How does a protein grip a surface made largely of strands and loops, where exposed backbone and polar side chains lie among a few hydrophobic ones? Polar groups already have partners in water, and a binder that covers them must make up for what they lose. That is the problem posed by a site on our target, a BppU N-terminal domain-containing protein from Pseudomonadota.

The target sequence is: MAVTVKSAENFSIDQGADFSRTLTVTTDGTTAYDISGLTLQAQMRKSYASTAATTFTCTIVSGTAGTYKLELTDVVTAALDGDTRYVYDVELILADSTIEKVHHGIITVNAEATKI

The starting binder, a nanobody, is: QVQLVESGGGLVQPGGSLRLSCAASGFTGTILSMGWYRQAPGKQRELVARFFSDGSTYYADSVKGRFTISGDNAKNTVYLQMNSLKPEDTAVYYCNAIIRAASYGGRAQPYWGQGTQVTVSS

All structures and changes in binding described here come from computation, and none from measurement. Numbering runs sequentially along each chain, with no antibody scheme.

At the outset, the binder's CDR1 meets target T39, CDR2 covers the loop from S36 to L38, and CDR3 lies across strands bearing Q41, Q43, E91 and I93. Framework residues add further contacts. Each variant is made from, and compared with, the best design so far, which we call the baseline.

Binder R50, in CDR2, hydrogen bonds to the backbone of target G37, so what happens with the shorter, neutral side chain of R50N? Predicted binding is about the same, and the baseline stays. Asparagine also bonds to that backbone, which suggests that the contact needs neither arginine's length nor its charge.

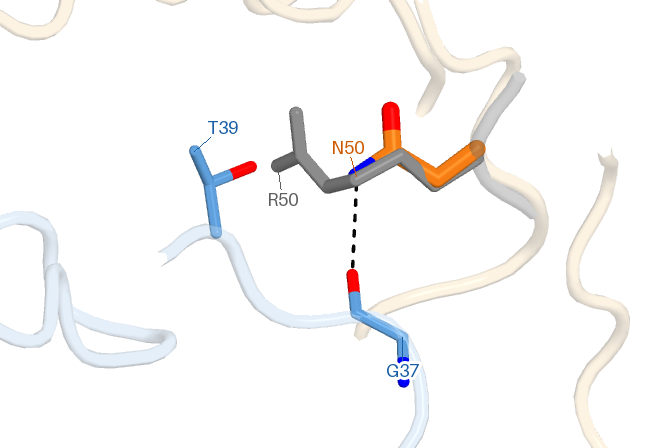
R50N is shown near G37 and T39, with the old side chain gray, the new one orange and the target residues blue. Each close-up shows one of several predicted models, with close polar atoms joined by dashes; only those that persist from model to model count as bonds in the text.

Does I98L matter, given that this CDR3 isoleucine rests against target T39 and I93? The variant ranks far lower, and isoleucine stays. No reliable pose emerges from which to read new contacts. Since the two residues are isomers, the position of the branch probably matters to the fit.

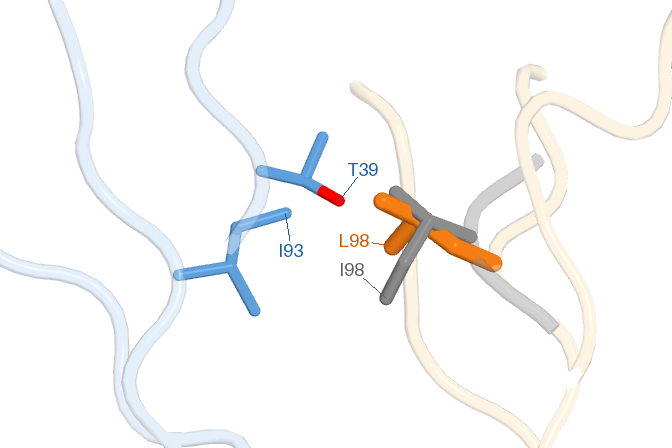
I98L is shown with target T39 and I93.

What about R50S, which puts a small hydroxyl in place of the arginine bonded to the backbone of target G37? The modelled interaction gets stronger, and this variant becomes the baseline. Serine keeps the hydrogen bond and also fits against G37, while binder P110 gains contact with target I93. A small side chain may let the loop settle closer.

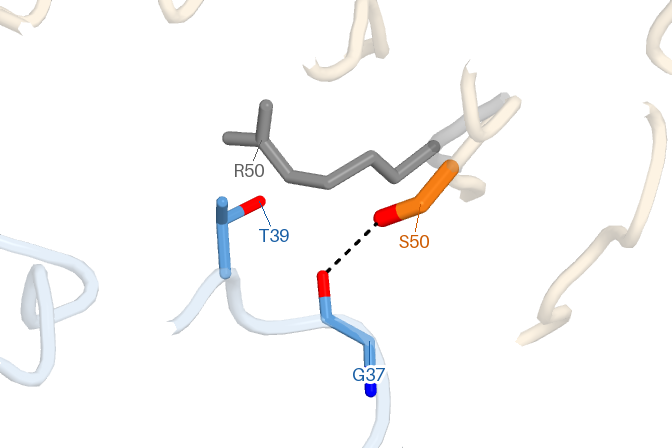
R50S appears beside target G37 and T39.

Binder Y58, in CDR2, lies against target S36 and G37; can leucine do that job in Y58L? Predicted binding is far weaker, so tyrosine is retained. The variant cannot be placed with confidence, but one plausible explanation is that a flat ring covers this loop better than a branched chain.

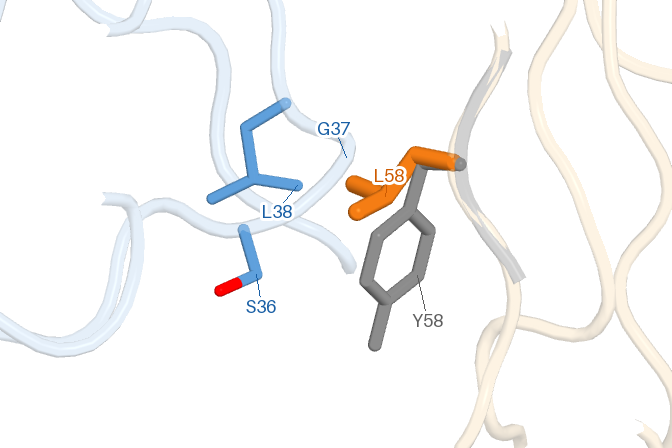
Y58L is laid onto the earlier design's pose, near target S36, G37 and L38.

In CDR3, R107 forms a salt bridge with target E91, so what follows from R107F? The variant ranks about level with the baseline and is not adopted. Phenylalanine only grazes target Q41. Apparently the salt bridge brings little net benefit, perhaps because the charged groups must shed water to form it.

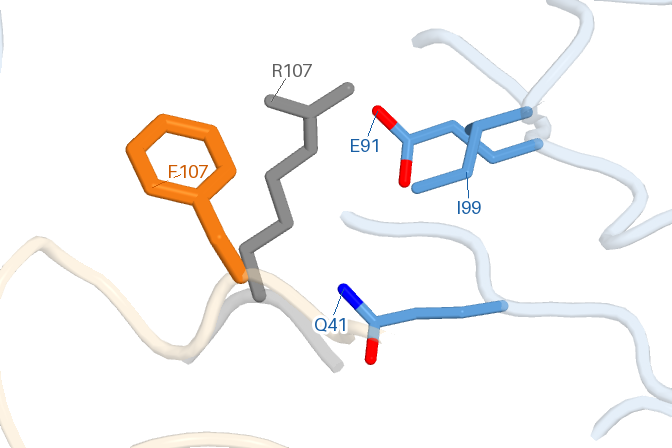
R107F is drawn with target Q41, E91 and I99.

And if the same bridge to target E91 is exchanged for a phenol, in R107Y? This substitution is expected to enhance affinity, and it joins the baseline. Tyrosine lies against target Q41, A42, Q43 and E91, hydrogen bonding to the backbones of Q43 and D89 and to the D89 side chain. Binder G106 also regains a backbone hydrogen bond to Q43 seen in the starting design. The comparison with phenylalanine suggests that the hydroxyl anchors the ring.

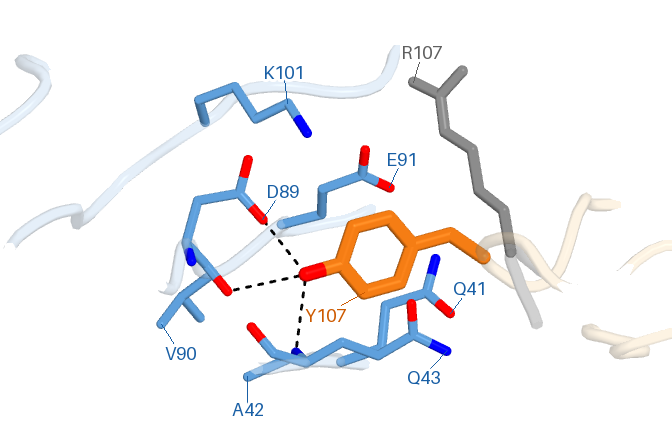
R107Y is shown among target Q41, A42, Q43, D89 and E91.

With Y107 in place, how does Y58L fare in replacing the ring over target S36 and G37? Again the variant ranks far lower, has no dependable pose and is set aside. The gain in CDR3 does not seem to compensate for losing this ring in CDR2.

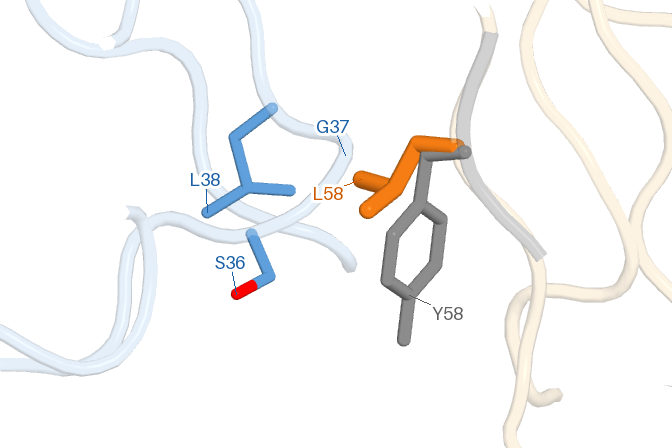
Y58L is superimposed on the earlier design's pose beside target S36, G37 and L38.

Binder A108 hydrogen bonds to target Q41 through its backbone, so is its side chain free to change, as in A108K? By the model, this variant is much less likely to bind, and alanine stays. The pose is too uncertain to supply a reason, though a long, charged side chain may be hard to fit where the backbone comes so close.

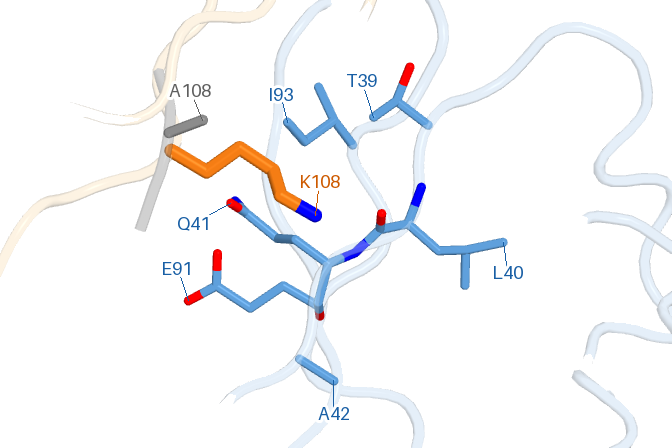
A108K is laid onto the earlier design's pose, near target T39, Q41, E91 and I93.

Would a compact hydrophobic residue, in Y58V, suit the spot where tyrosine meets target S36 and G37? The modelled interaction gets much weaker, leaving the baseline unchanged. Like leucine, valine yields no trustworthy pose. Hydrophobicity alone appears insufficient, although these variants do not separate the value of tyrosine's ring from that of its hydroxyl.

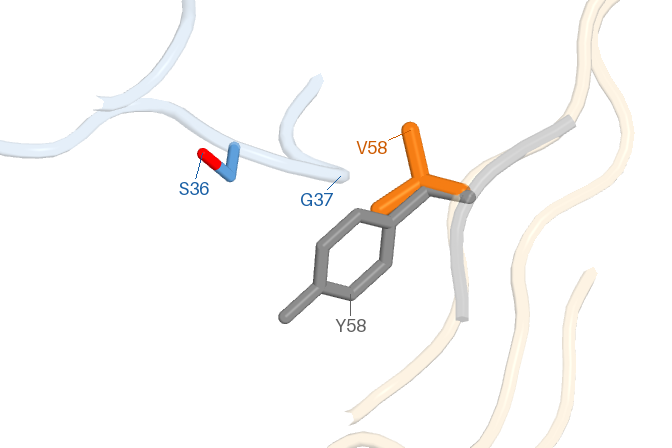
Y58V is overlaid on the earlier design's pose with target S36 and G37.

Binder Y107 covers target Q41 through Q43 and E91 while bonding to Q43 and D89; can an amide stand in, with Y107N? Predicted binding is much weaker, and tyrosine remains. Asparagine merely brushes Q41 and Q43. It is probably too short to reach the same hydrogen bond partners, and it offers little surface for packing.

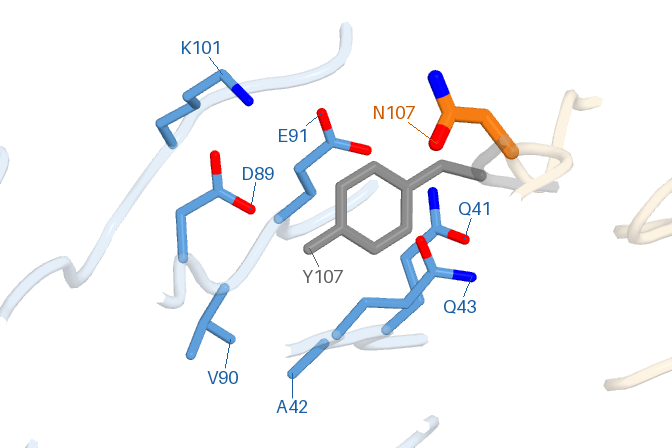
Y107N appears with target Q41, A42, Q43, D89 and E91.

Now that binder S50 both touches target G37 and bonds to its backbone, what does S50N do? It ranks lower, so serine is kept. Asparagine preserves the hydrogen bond but loses the packing. Arginine, asparagine and serine all bond to this backbone, so serine's advantage seems to lie in its close fit.

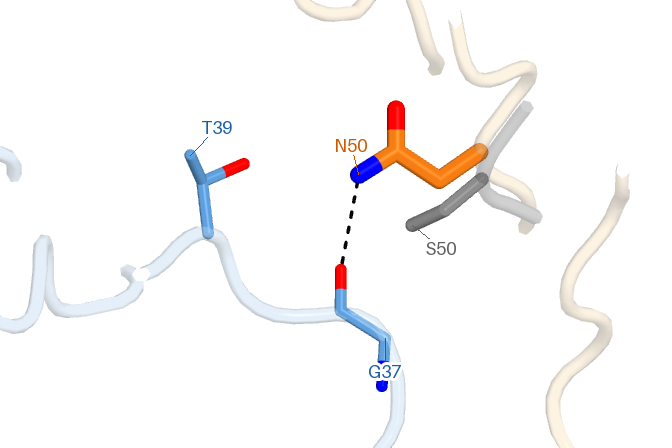
S50N is drawn next to target G37 and T39.

Suppose Y107K offers a positive charge where the ring lies against target E91 and bonds to Q43 and D89: how does that trade come out? It is expected to reduce affinity greatly and is not carried forward. Lysine contacts E91 and forms a salt bridge with it, but sits near the like charge of target K101. Tyrosine's hydrogen bonds disappear, as does the bond from binder G106 to Q43. An ion pair with a repulsive neighbour is probably poor compensation.

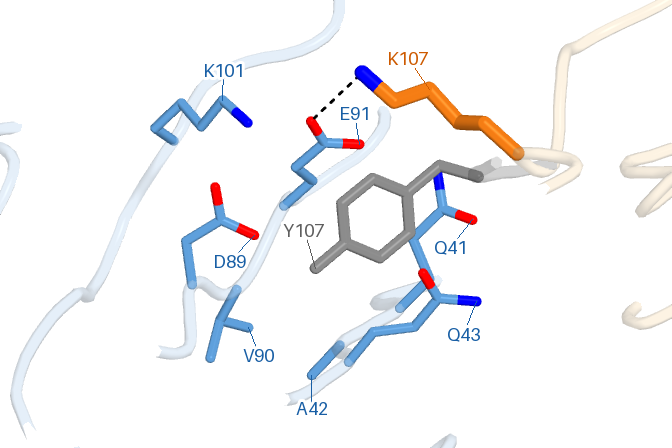
Y107K is shown with target Q43, D89, E91 and K101.

Binder Q109 only skims target I99, so what comes of giving it a large ring in Q109W? The variant ranks far lower, and glutamine stays. Tryptophan does pack against I99, and binder Y104 gains contact with target T51. However, Y107 loses its packing on target Q41 and A42 and its bond to the Q43 backbone. The added bulk may shift CDR3 away from more valuable contacts.

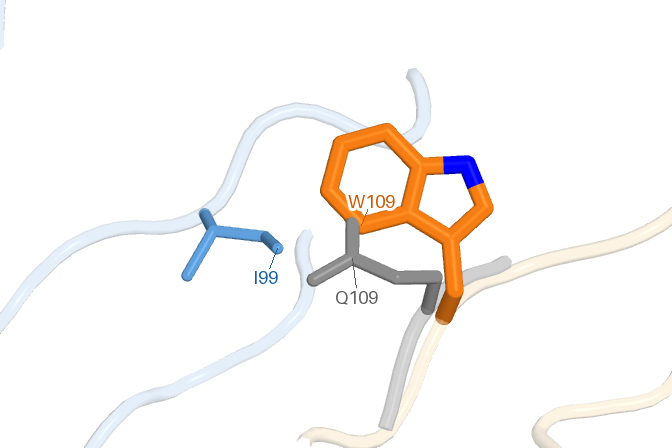
Q109W appears beside target I99.

Can a small nonpolar side chain, in Y107V, replace the tyrosine spanning target Q41 through Q43, D89 and E91? The model makes this variant far less likely to bind, and the baseline holds. Valine has only glancing contact with Q41 and E91, although binder A108 now packs against Q41. It presumably lacks both the reach and the polar tip that suit this position.

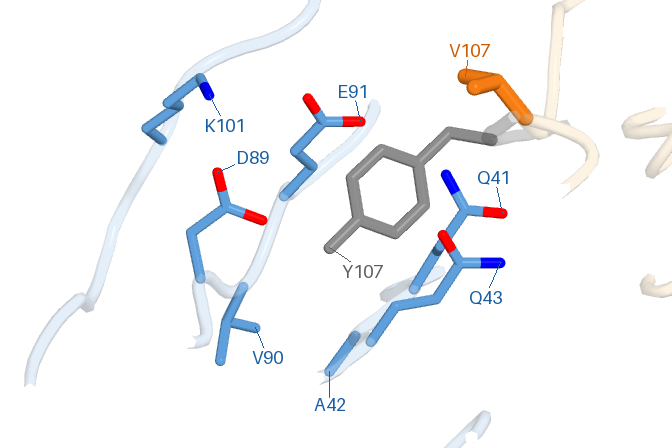
Y107V is drawn among target Q41, A42, Q43, D89 and E91.

What if G105N adds a side chain to the CDR3 glycine whose backbone bonds to target R45? Predicted binding is essentially unchanged, and the baseline keeps glycine. Asparagine retains that bond and adds one to the backbone of target T51. The addition may simply be offset by the loss of bonds to water.

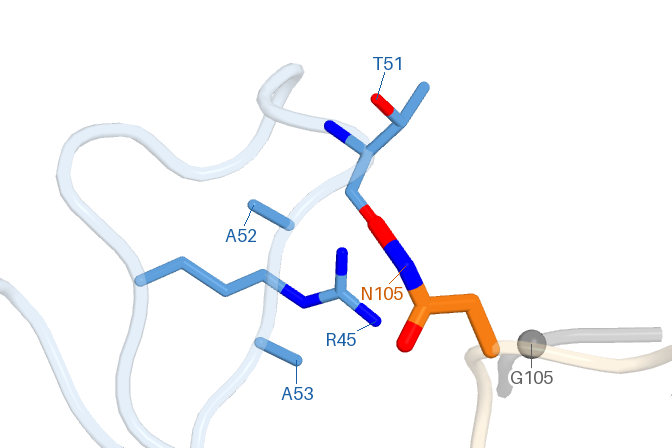
G105N is shown with target R45, T51, A52 and A53.

In CDR2, F52 rests on target G37 and L38; what difference does a hydroxyl make, in F52Y? The modelled interaction gets stronger, and the substitution enters the baseline. Tyrosine maintains the packing and hydrogen bonds to the backbones of both residues. The likely benefit is that a ring already in position can satisfy backbone groups with little rearrangement.

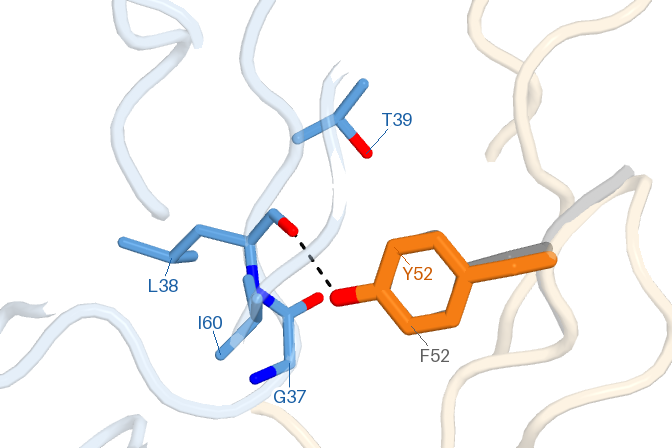
F52Y appears with target G37, L38, T39 and I60.

Nearby, binder D54 scarcely reaches target T59, so how does D54Y compare? It ranks about the same and is not adopted. The new tyrosine packs against T59 and bonds to the backbone of target I60, while binder Y52 also gains contact with I60. These added contacts do not explain the unchanged outcome.

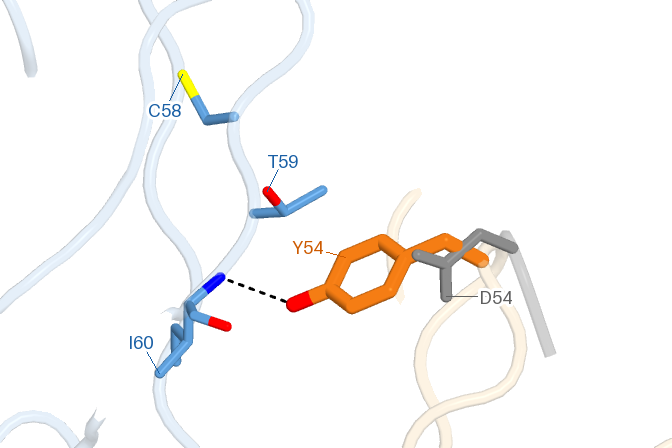
D54Y is drawn beside target C58, T59 and I60.

Binder A101 has no persistent contact with the target; does A101P have any effect? Predicted binding is weaker, so alanine is retained. Proline makes no lasting contact either, but binder Y107 loses its packing on target A42 and its bonds to the Q43 and D89 backbones. Proline's restricted backbone probably changes how CDR3 presents that tyrosine.

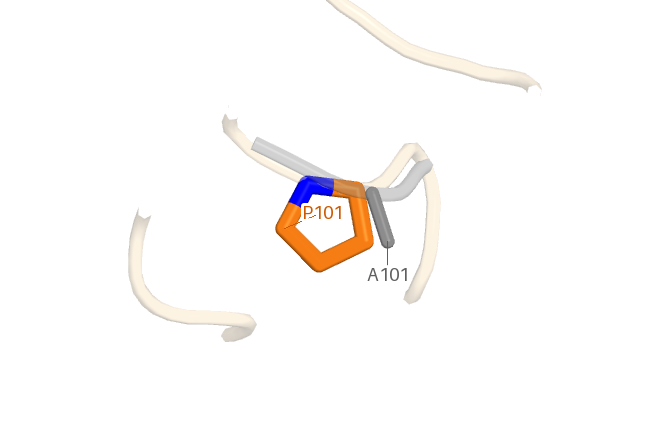
A101P is shown with no target residue close enough to be drawn.

In CDR1, L32 leans on target T39, so what happens when L32E brings a carboxylate to that threonine? The substitution is expected to reduce affinity sharply, and leucine stays. Glutamate holds no steady contact with the target. It likely prefers water to the position that leucine occupies.

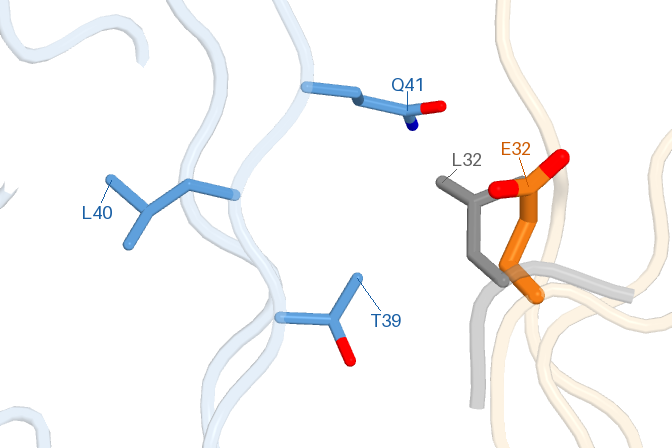
L32E appears near target T39, L40 and Q41.

The best design overall carries R50S, F52Y and R107Y. It ranks far higher than the starting nanobody, and its interface is predicted with confidence.

Its sequence is: QVQLVESGGGLVQPGGSLRLSCAASGFTGTILSMGWYRQAPGKQRELVASFYSDGSTYYADSVKGRFTISGDNAKNTVYLQMNSLKPEDTAVYYCNAIIRAASYGGYAQPYWGQGTQVTVSS

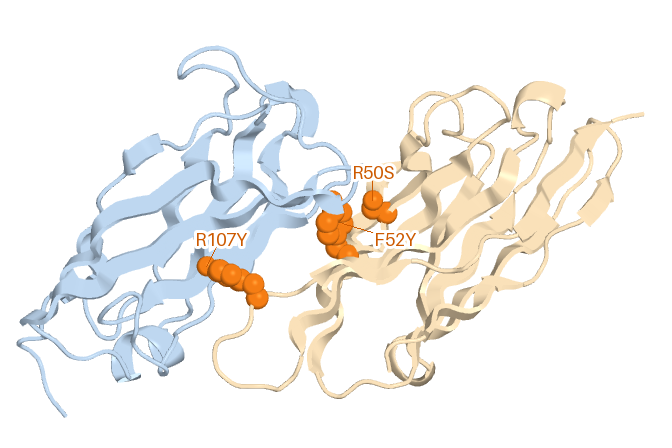
The whole final complex is shown with the target pale blue, the binder pale orange and the side chains that differ from the start as orange spheres.

What, then, does this target want from a binder? The predictions favor side chains that pack closely while hydrogen bonding to its backbone. At the target loop from S36 to L38, that means a small serine at binder position 50 and a tyrosine at 52, with Y58 kept for packing. On the strands bearing target Q41, Q43, D89 and E91, it means tyrosine at binder position 107, which outranks phenylalanine and arginine and far outranks lysine, asparagine and valine.

Around these anchors, the predictions favor keeping the binder's hydrophobic L32 against target T39, I98 against T39 and I93, and a small alanine at 108. The modelled interface also draws on backbone hydrogen bonds from binder G105, G106 and A108, and on contacts from S33, Y37, L47, Y104, P110 and W112, where alternatives remain untested.

The changes to avoid are aliphatic replacements for binder Y58 or Y107, leucine at 98, glutamate at 32, lysine at 107 or 108, and substitutions that appear to dislodge Y107, such as proline at 101 or tryptophan at 109. Extra contacts from positions 54 and 105 bring no clear predicted gain, so a new contact is best judged by its effect on the whole interface.